# Changes to a minibinder for a YodC family protein

The target was a YodC family protein from Gammaproteobacteria.

Target sequence: MSVKFKDGTVVKLKSGGPDMTVNSYSSAYDLYLCRWFVSGEIKDEPFKEAELEEVSRKEVSLSVNQSLADY

Starting binder sequence: SNYYYLPEEIIKEMKELEKIIKEKFKNYELAIAIRYKDGEYIIGFADKKNNLQGFIEAKSKYEQIFEFYPEGKGLRFKNFKELKKAFLKWIKEQ

Predicted complex (target, then binder):
Amino acid sequence: MSVKFKDGTVVKLKSGGPDMTVNSYSSAYDLYLCRWFVSGEIKDEPFKEAELEEVSRKEVSLSVNQSLADY
Amino acid sequence: SNYYYLPEEIIKEMKELEKIIKEKFKNYELAIAIRYKDGEYIIGFADKKNNLQGFIEAKSKYEQIFEFYPEGKGLRFKNFKELKKAFLKWIKEQ
């Protein structure tokens, strides 16, 4: 993967806002579909790489099998 | 346009995962989106105590894809059994 933010990366707008999860990247439009939720609603919005910064998080043990299928 | 894109089996399985999340993380926030036209069932969860958020997705419109975003990584599976196995292992470690 040559994209800056991999699927699952937690990001936020450089201008401020909620923590969001990167769902996917569209190379055709150079946009990241970001997902978050508030008050029981799930929000999906696309953003450009330049609008986003990765949120630093305390490392948590990842126990899931890494059976990621490349499509 | 009249196709039902979320098979009942997938709906039942995702509801089971919701129940497991609710039992494990009693004080967390949960959000559900079921998008029948797009064949998507999305569970959003957050553990405010540990500043953790994640999503579980089932997508079935064009092909069955199961995704799990627990800790800043996206994991993708072709069948629900593998998603459930990975999720249950992750749950035990929380």

All structures and binding outcomes described here were computed, and none was measured.

## The first two strands and the loop facing target Asp7

The first design combined Ala33Ser in the binder's first strand with Pro70Val in a loop. Ala33 had rested against target Ile42, and Pro70 had grazed target Leu62. Predicted affinity fell relative to the start. The complex could not be modelled reliably, leaving no contacts to explain why.

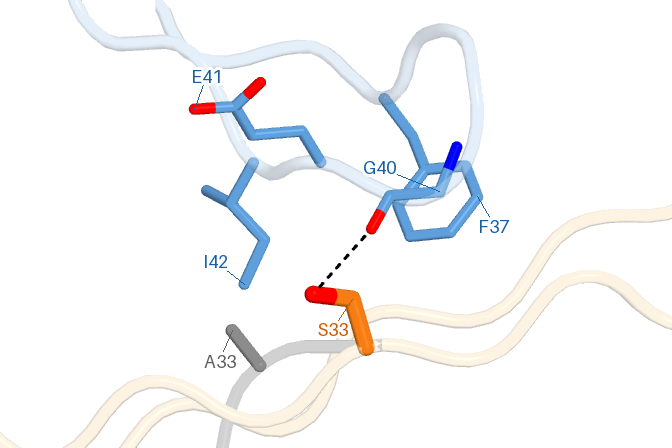
Ala33Ser near target Phe37, Gly40, Glu41 and Ile42, with the old side chain gray, the new one orange and target residues blue. Here and below, any dashes link polar atoms that lie close in one sampled model; only those that persist from model to model count as bonds in the text.

Ala33Ser was next paired with Gly74Val, at a loop glycine that had formed a backbone hydrogen bond with target Asp7. This design was also predicted to bind worse, so the start remained the running best. Its placement on the target was again too uncertain to interpret.

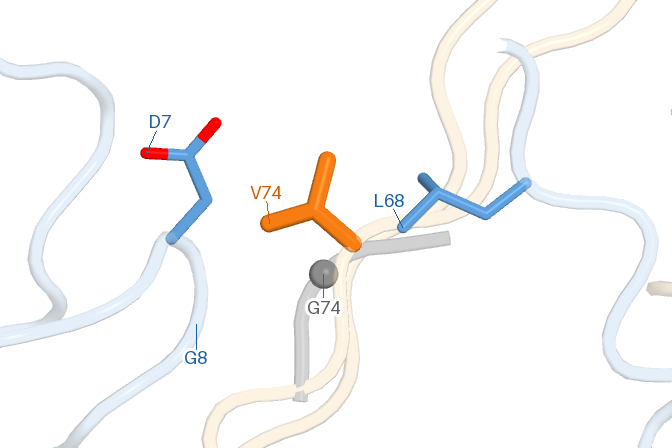
Gly74Val, overlaid on the earlier pose, with target Asp7, Gly8 and Leu68.

The third design joined Ala33Ser and Gly74Val to Glu13Lys and Ala46Lys. Binder Glu13, in the first helix, had no stable target contact, while Ala46, in the second strand, lay against target Phe37. Predicted affinity rose sharply, and all four changes entered the running best. Ser33, Lys46 and Val74 packed against target Ile42, Phe37 and Asp7, respectively. Binder Lys73 gained a backbone hydrogen bond with target Gly8, although contacts with target Arg57 and Asp19 were lost. Comparison with the second design suggested that one or both new lysines mattered, but the contacts did not show how.

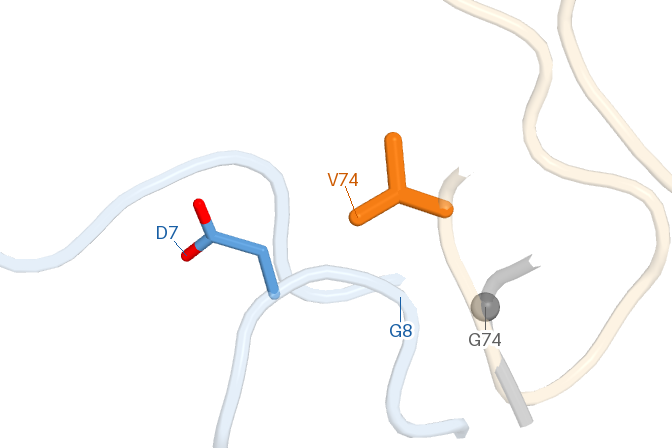
Gly74Val beside target Asp7 and Gly8.

Lys48Leu replaced a binder loop residue that had no consistent partner on the target. The predicted effect was strongly negative, and the change was dropped. Leucine found no partner either, so the contacts offered no explanation; a hydrophobic side chain may have suited the loop poorly.

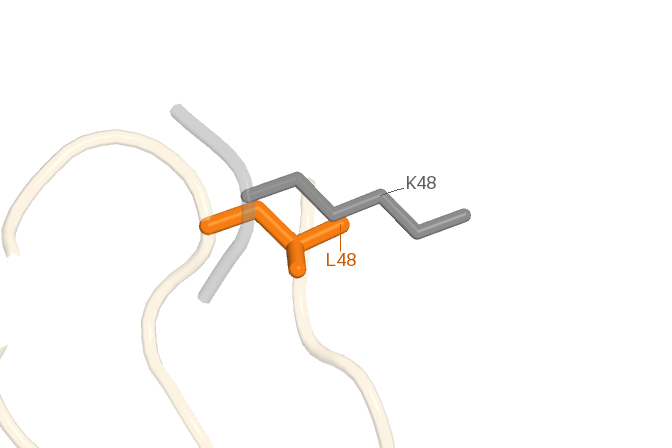
Lys48Leu, with no target residue close enough to draw.

Tyr41Val, in the second strand, came with Asn79Thr, in a loop. Neither original residue had steadily touched the target. The pair was expected to enhance affinity and was carried forward. The new residues made no lasting contact themselves, but binder Glu40 gained a salt bridge with target Arg35, and binder Glu29 and Arg35 hydrogen-bonded to the backbones of target Gly40 and Ile42, respectively. Binder Ala31 and Ser33 stopped packing against target Ile42. An indirect adjustment of the sheet may have favored these polar interactions.

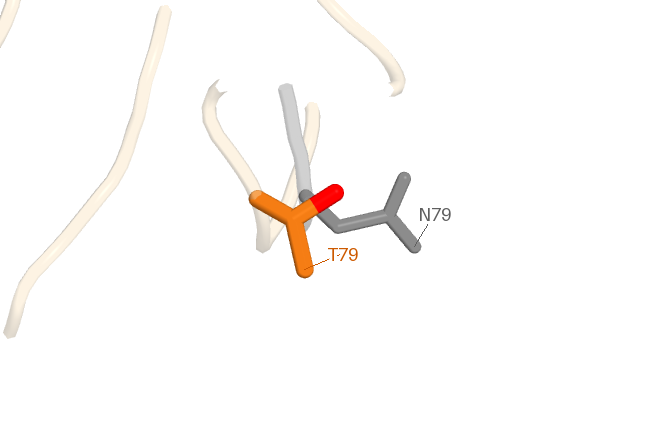
Asn79Thr, with no target residue near enough to show.

Val74Gly restored the original glycine where valine had leaned on target Asp7. The reversal was expected to hurt, and Val74 stayed. Glycine only brushed target Asp7 and Gly8. Binder Tyr69 picked up packing with target Asp7 but lost a hydrogen bond to target Asn23, and both recently gained bonds to the target backbone disappeared. Valine probably contributed through its own packing and by restricting the loop's motion.

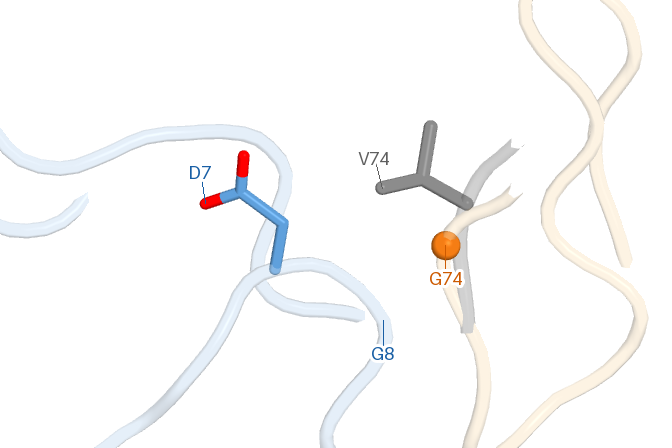
Val74Gly beside target Asp7 and Gly8.

Leu30Ala shortened a first-strand residue that had made only glancing contact with target Phe37. The design was predicted to bind better and became the running best. Alanine's contact was equally marginal, and binder Glu29 lost its hydrogen bond to target Gly40, so the contacts did not account for the gain.

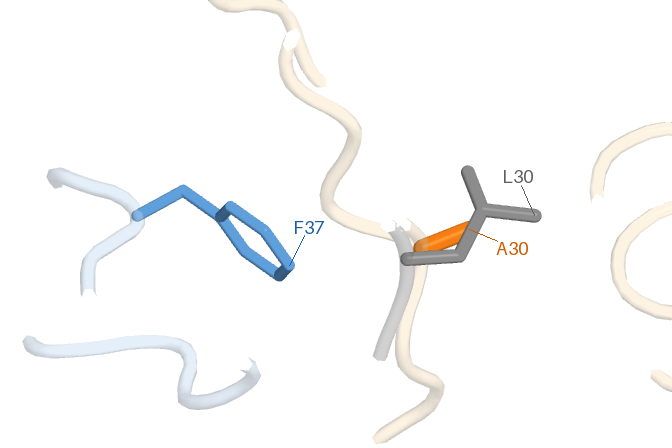
Leu30Ala near target Phe37, with the old binder overlaid on the new pose.

## The third strand and the loop facing target Gly8

Phe55Tyr and Glu57Asp, in the third strand, were combined with Trp90Tyr and Glu93Pro, at second-helix positions lacking stable target contacts. Phe55 had packed against target Thr21, Arg35, Trp36 and Phe37, while Glu57 had a hydrogen bond to target Asn23 and a salt bridge to target Arg35. Predicted affinity fell steeply. Tyr55 formed hydrogen bonds to the target backbone but gave up packing against Phe37. The shorter Asp57 kept only the salt bridge, and binder Lys59 also lost its bond to target Asn23. These losses may have been responsible, as may proline's tendency to disrupt helices.

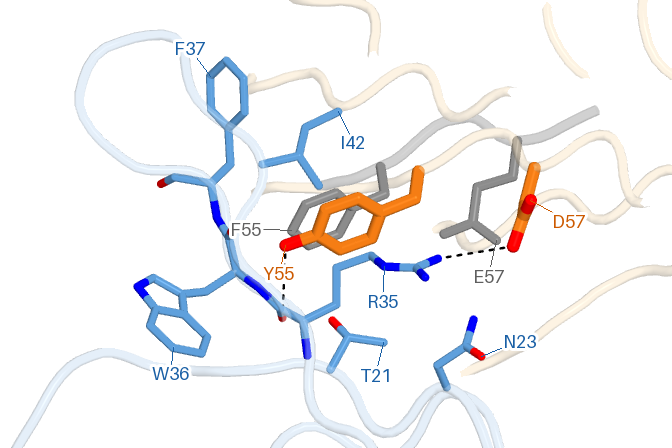
Phe55Tyr and Glu57Asp with target Thr21, Asn23, Arg35, Trp36 and Phe37.

Another design carried Ala31Ile, Gln53Trp, Gly72Thr and Arg76Trp. Ala31 had touched target Phe37, and Gln53 had packed against target Trp36 while hydrogen-bonding to the target backbone at Asp19 and Phe37. Gly72 had shared a backbone hydrogen bond with target Gly8, and Arg76, in the fifth strand, a salt bridge with target Asp7. The set was expected to reduce affinity greatly. The binder shifted, and all those polar interactions vanished. Ile31 spread across target Phe37 and Gly40 through Ile42, Trp53 met target Val10, Asp19, Thr21 and Arg57, Thr72 touched target Arg57, and Trp76 bonded through its backbone to target Ser67. The added bulk plausibly displaced a better-matched arrangement.

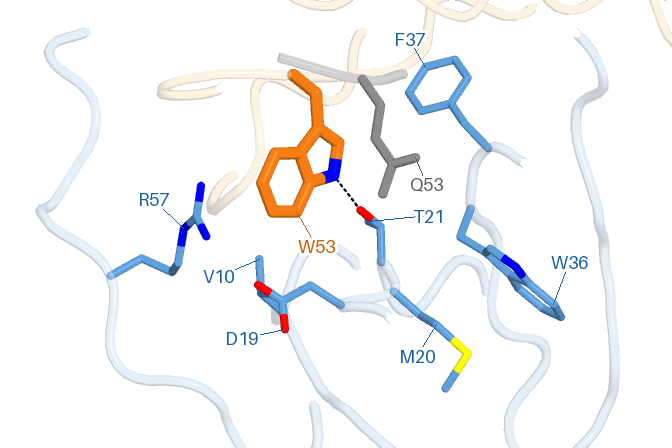
Gln53Trp among target Val10, Asp19, Thr21, Trp36, Phe37 and Arg57.

Glu29Lys reversed a charge lying against target Phe37, and the accompanying Gly72Leu enlarged the loop residue bonded to target Gly8. Together they were predicted to bind far worse. No dependable model of the complex emerged. The loop may have required backbone angles that favor glycine, but the charge reversal could equally have been the cause.

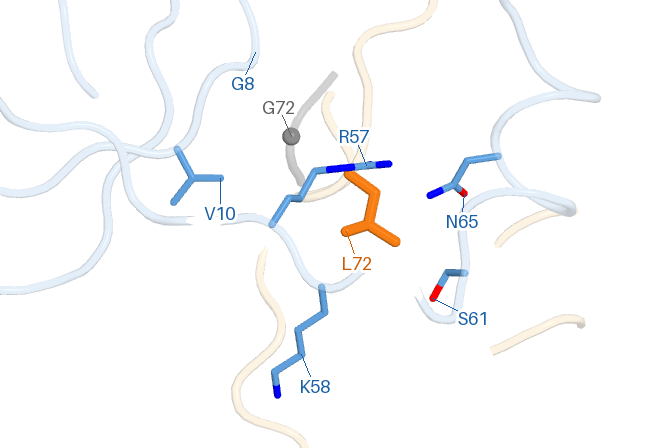
Gly72Leu, overlaid on the earlier pose, near target Gly8, Val10 and Arg57.

Phe55Tyr returned alongside Glu29Ile, Lys59Phe and Leu75Tyr. Binder Phe55 and Glu29 had both contacted target Phe37, Lys59 had hydrogen-bonded to target Asn23, and Leu75 had no regular partner. The predicted effect was large and negative. Tyr55 again bonded to the target backbone, now losing its packing with both Trp36 and Phe37. Ile29 retained target Phe37 and Tyr75 reached target Ala69, but Phe59 made no stable contact, and binder Glu40 lost its salt bridge. Poorer aromatic packing and lost polar interactions probably both contributed.

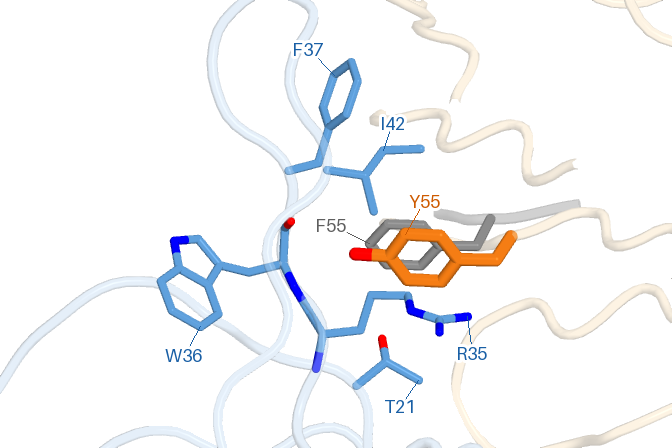
Phe55Tyr with target Thr21, Arg35, Trp36, Phe37 and Ile42.

The next design comprised Lys46Ala, Gln53His, Phe55Leu and Lys73Ile. The first three positions had engaged the region around target Phe37, while Lys73 had bonded to the backbone of target Gly8. Predicted affinity fell. In a shifted pose, Ala46 and Ile73 preserved the old contacts, with Ile73 also reaching target Leu62. However, His53 lacked glutamine's hydrogen bonds, and Leu55 packed only against target Thr21 and Arg35. A looser fit to target Trp36 and Phe37 was a likely reason. None of these five designs displaced the running best.

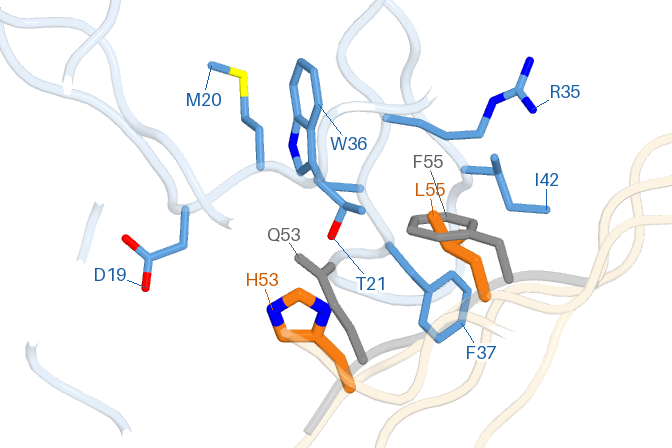
Phe55Leu and Gln53His near target Asp19, Thr21, Arg35, Trp36 and Phe37.

## The second strand and the interface margins

Glu40Met and Ile42Ala altered the binder's second strand, where Glu40 had paired with target Arg35 and binder Ile42 had packed against target Arg35 and Ile42. The changes were expected to hurt considerably and were discarded. Both new residues barely reached their former partners, and binder Lys59 lost its bond to target Asn23. Target Arg35 appeared to prefer an acid near its charged tip and a nonpolar surface along its stem, though these effects were not separated.

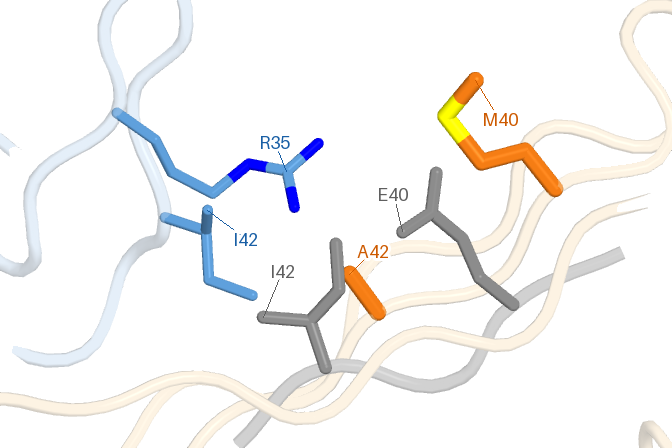
Binder Ile42Ala and Glu40Met beside target Arg35 and Ile42.

Glu29Asp, Gly44Tyr, Glu57Val and Arg76Pro spanned four binder strands. Glu29 had rested on target Phe37, Gly44 had skimmed target Phe37 and Ile42, Glu57 had engaged target Asn23 and Arg35, and Arg76 had paired with target Asp7. This design was predicted to bind much worse and was not kept. It adopted a different pose, with Tyr44 against target Ile42 and Pro76 against target Val10 and Val60. Asp29 had no stable contact, and Val57 scarcely met target Arg35. Removing salt bridges and placing proline in a strand could each have undermined the original arrangement.

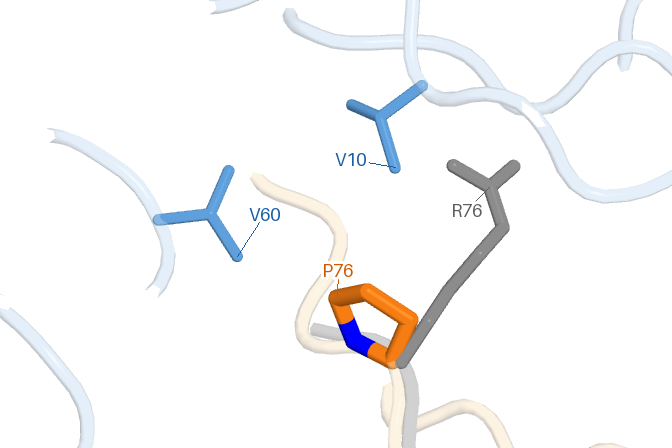
Arg76Pro with target Val10 and Val60, the old binder overlaid on the new pose.

Glu40Ser was combined with Lys73Arg, Val74Leu and Leu75Lys. Glu40, Lys73 and Val74 had contacted target Arg35, Gly8 and Asp7, respectively, whereas Leu75 had no steady contact. Predicted affinity fell markedly, leaving the running best in place. Leu74 still packed against target Asp7, but Ser40 and Lys75 had no stable partners, and Arg73 lost the backbone bond. Binder Lys59 and Tyr69 also lost contacts with target Asn23. The missing salt bridge and a disturbed loop were both plausible causes.

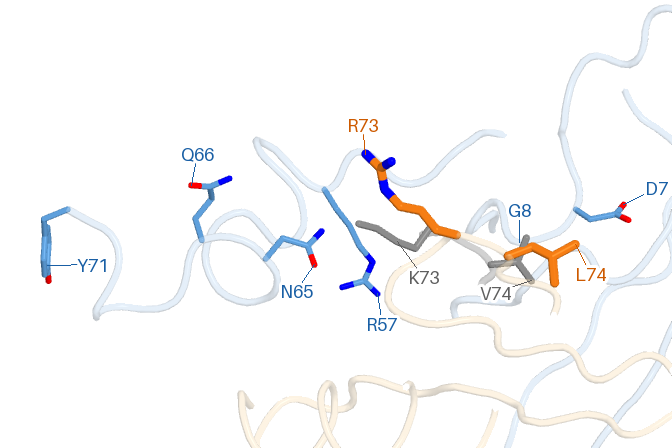
Lys73Arg and Val74Leu near target Asp7, Gly8 and Arg57.

Lys46Ala alone shortened a side chain resting against target Phe37. Predicted affinity was essentially unchanged, and Lys46 was retained. Alanine made the same contact, suggesting that the charge was dispensable and that the loss in the earlier design containing Lys46Ala arose from its other changes.

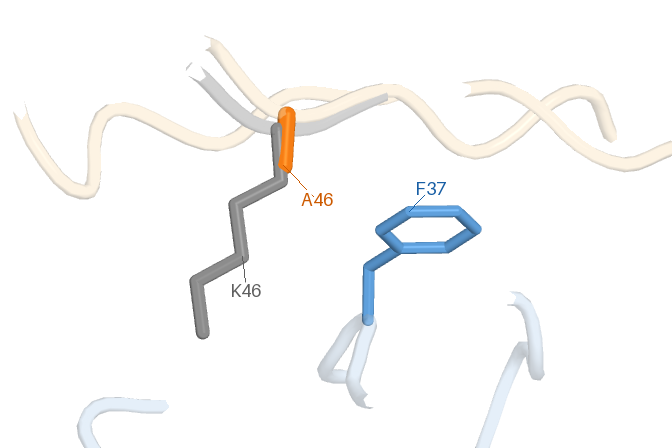
Lys46Ala against target Phe37.

Leu6Ile altered a binder loop residue with no persistent target contact. The predicted effect was about neutral, and Leu6 stayed. Isoleucine likewise made no stable contact, consistent with a conservative exchange outside the interface.

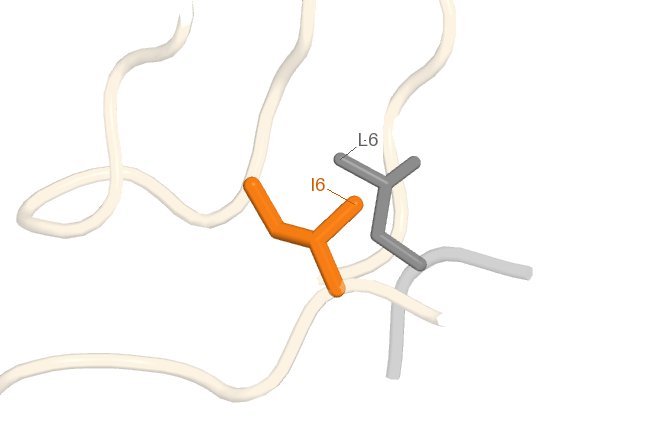
Leu6Ile, with no target residue close enough to appear.

## The whole interface

The overall best was the design that introduced Leu30Ala, which also carried Glu13Lys, Ala33Ser, Tyr41Val, Ala46Lys, Gly74Val and Asn79Thr. It was predicted to bind far better than the start, with a confidently modelled interface.

Final binder sequence: SNYYYLPEEIIKKMKELEKIIKEKFKNYEAAISIRYKDGEVIIGFKDKKNNLQGFIEAKSKYEQIFEFYPEGKVLRFKTFKELKKAFLKWIKEQ

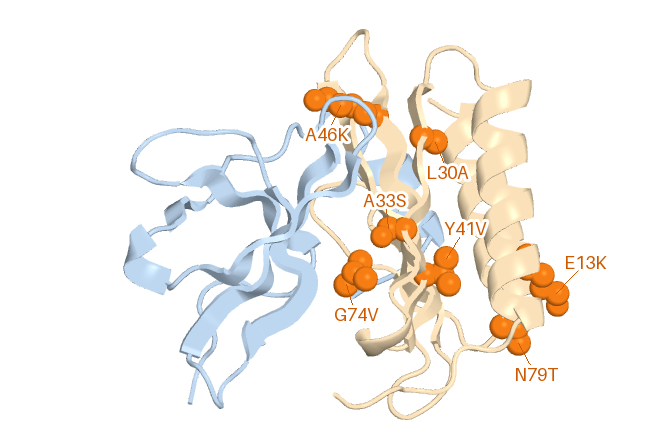
The final complex, with the target pale blue, the binder pale orange and side chains that differ from the start as orange spheres.

The predictions favored a binder sheet with a nonpolar center and matched polar partners around it. In the center, binder Phe55 covered target Thr21, Arg35, Trp36 and Phe37, and binder Ile42 met target Arg35 and Ile42. Binder Glu29, Ala31 and either lysine or alanine at position 46 flanked target Phe37. Around this, the favored design placed acids at positions 40 and 57 against target Arg35, and arginines at positions 35 and 76 against target Asp44 and Asp7. Binder Gln53 hydrogen-bonded to the target backbone, and binder Glu57, Lys59 and Tyr69 to target Asn23. In the binder loop, Gly72 and Lys73 bonded to target Gly8 through their backbones, and valine was preferred to glycine at position 74.

The predictions disfavored designs that replaced binder Phe55 with tyrosine or leucine, shortened binder Ile42, enlarged binder Gly72 or removed salt bridges, although these changes were only examined in combinations. Positions with little or no target contact also mattered: lysine was favored over leucine at binder position 48, and alanine over leucine at position 30.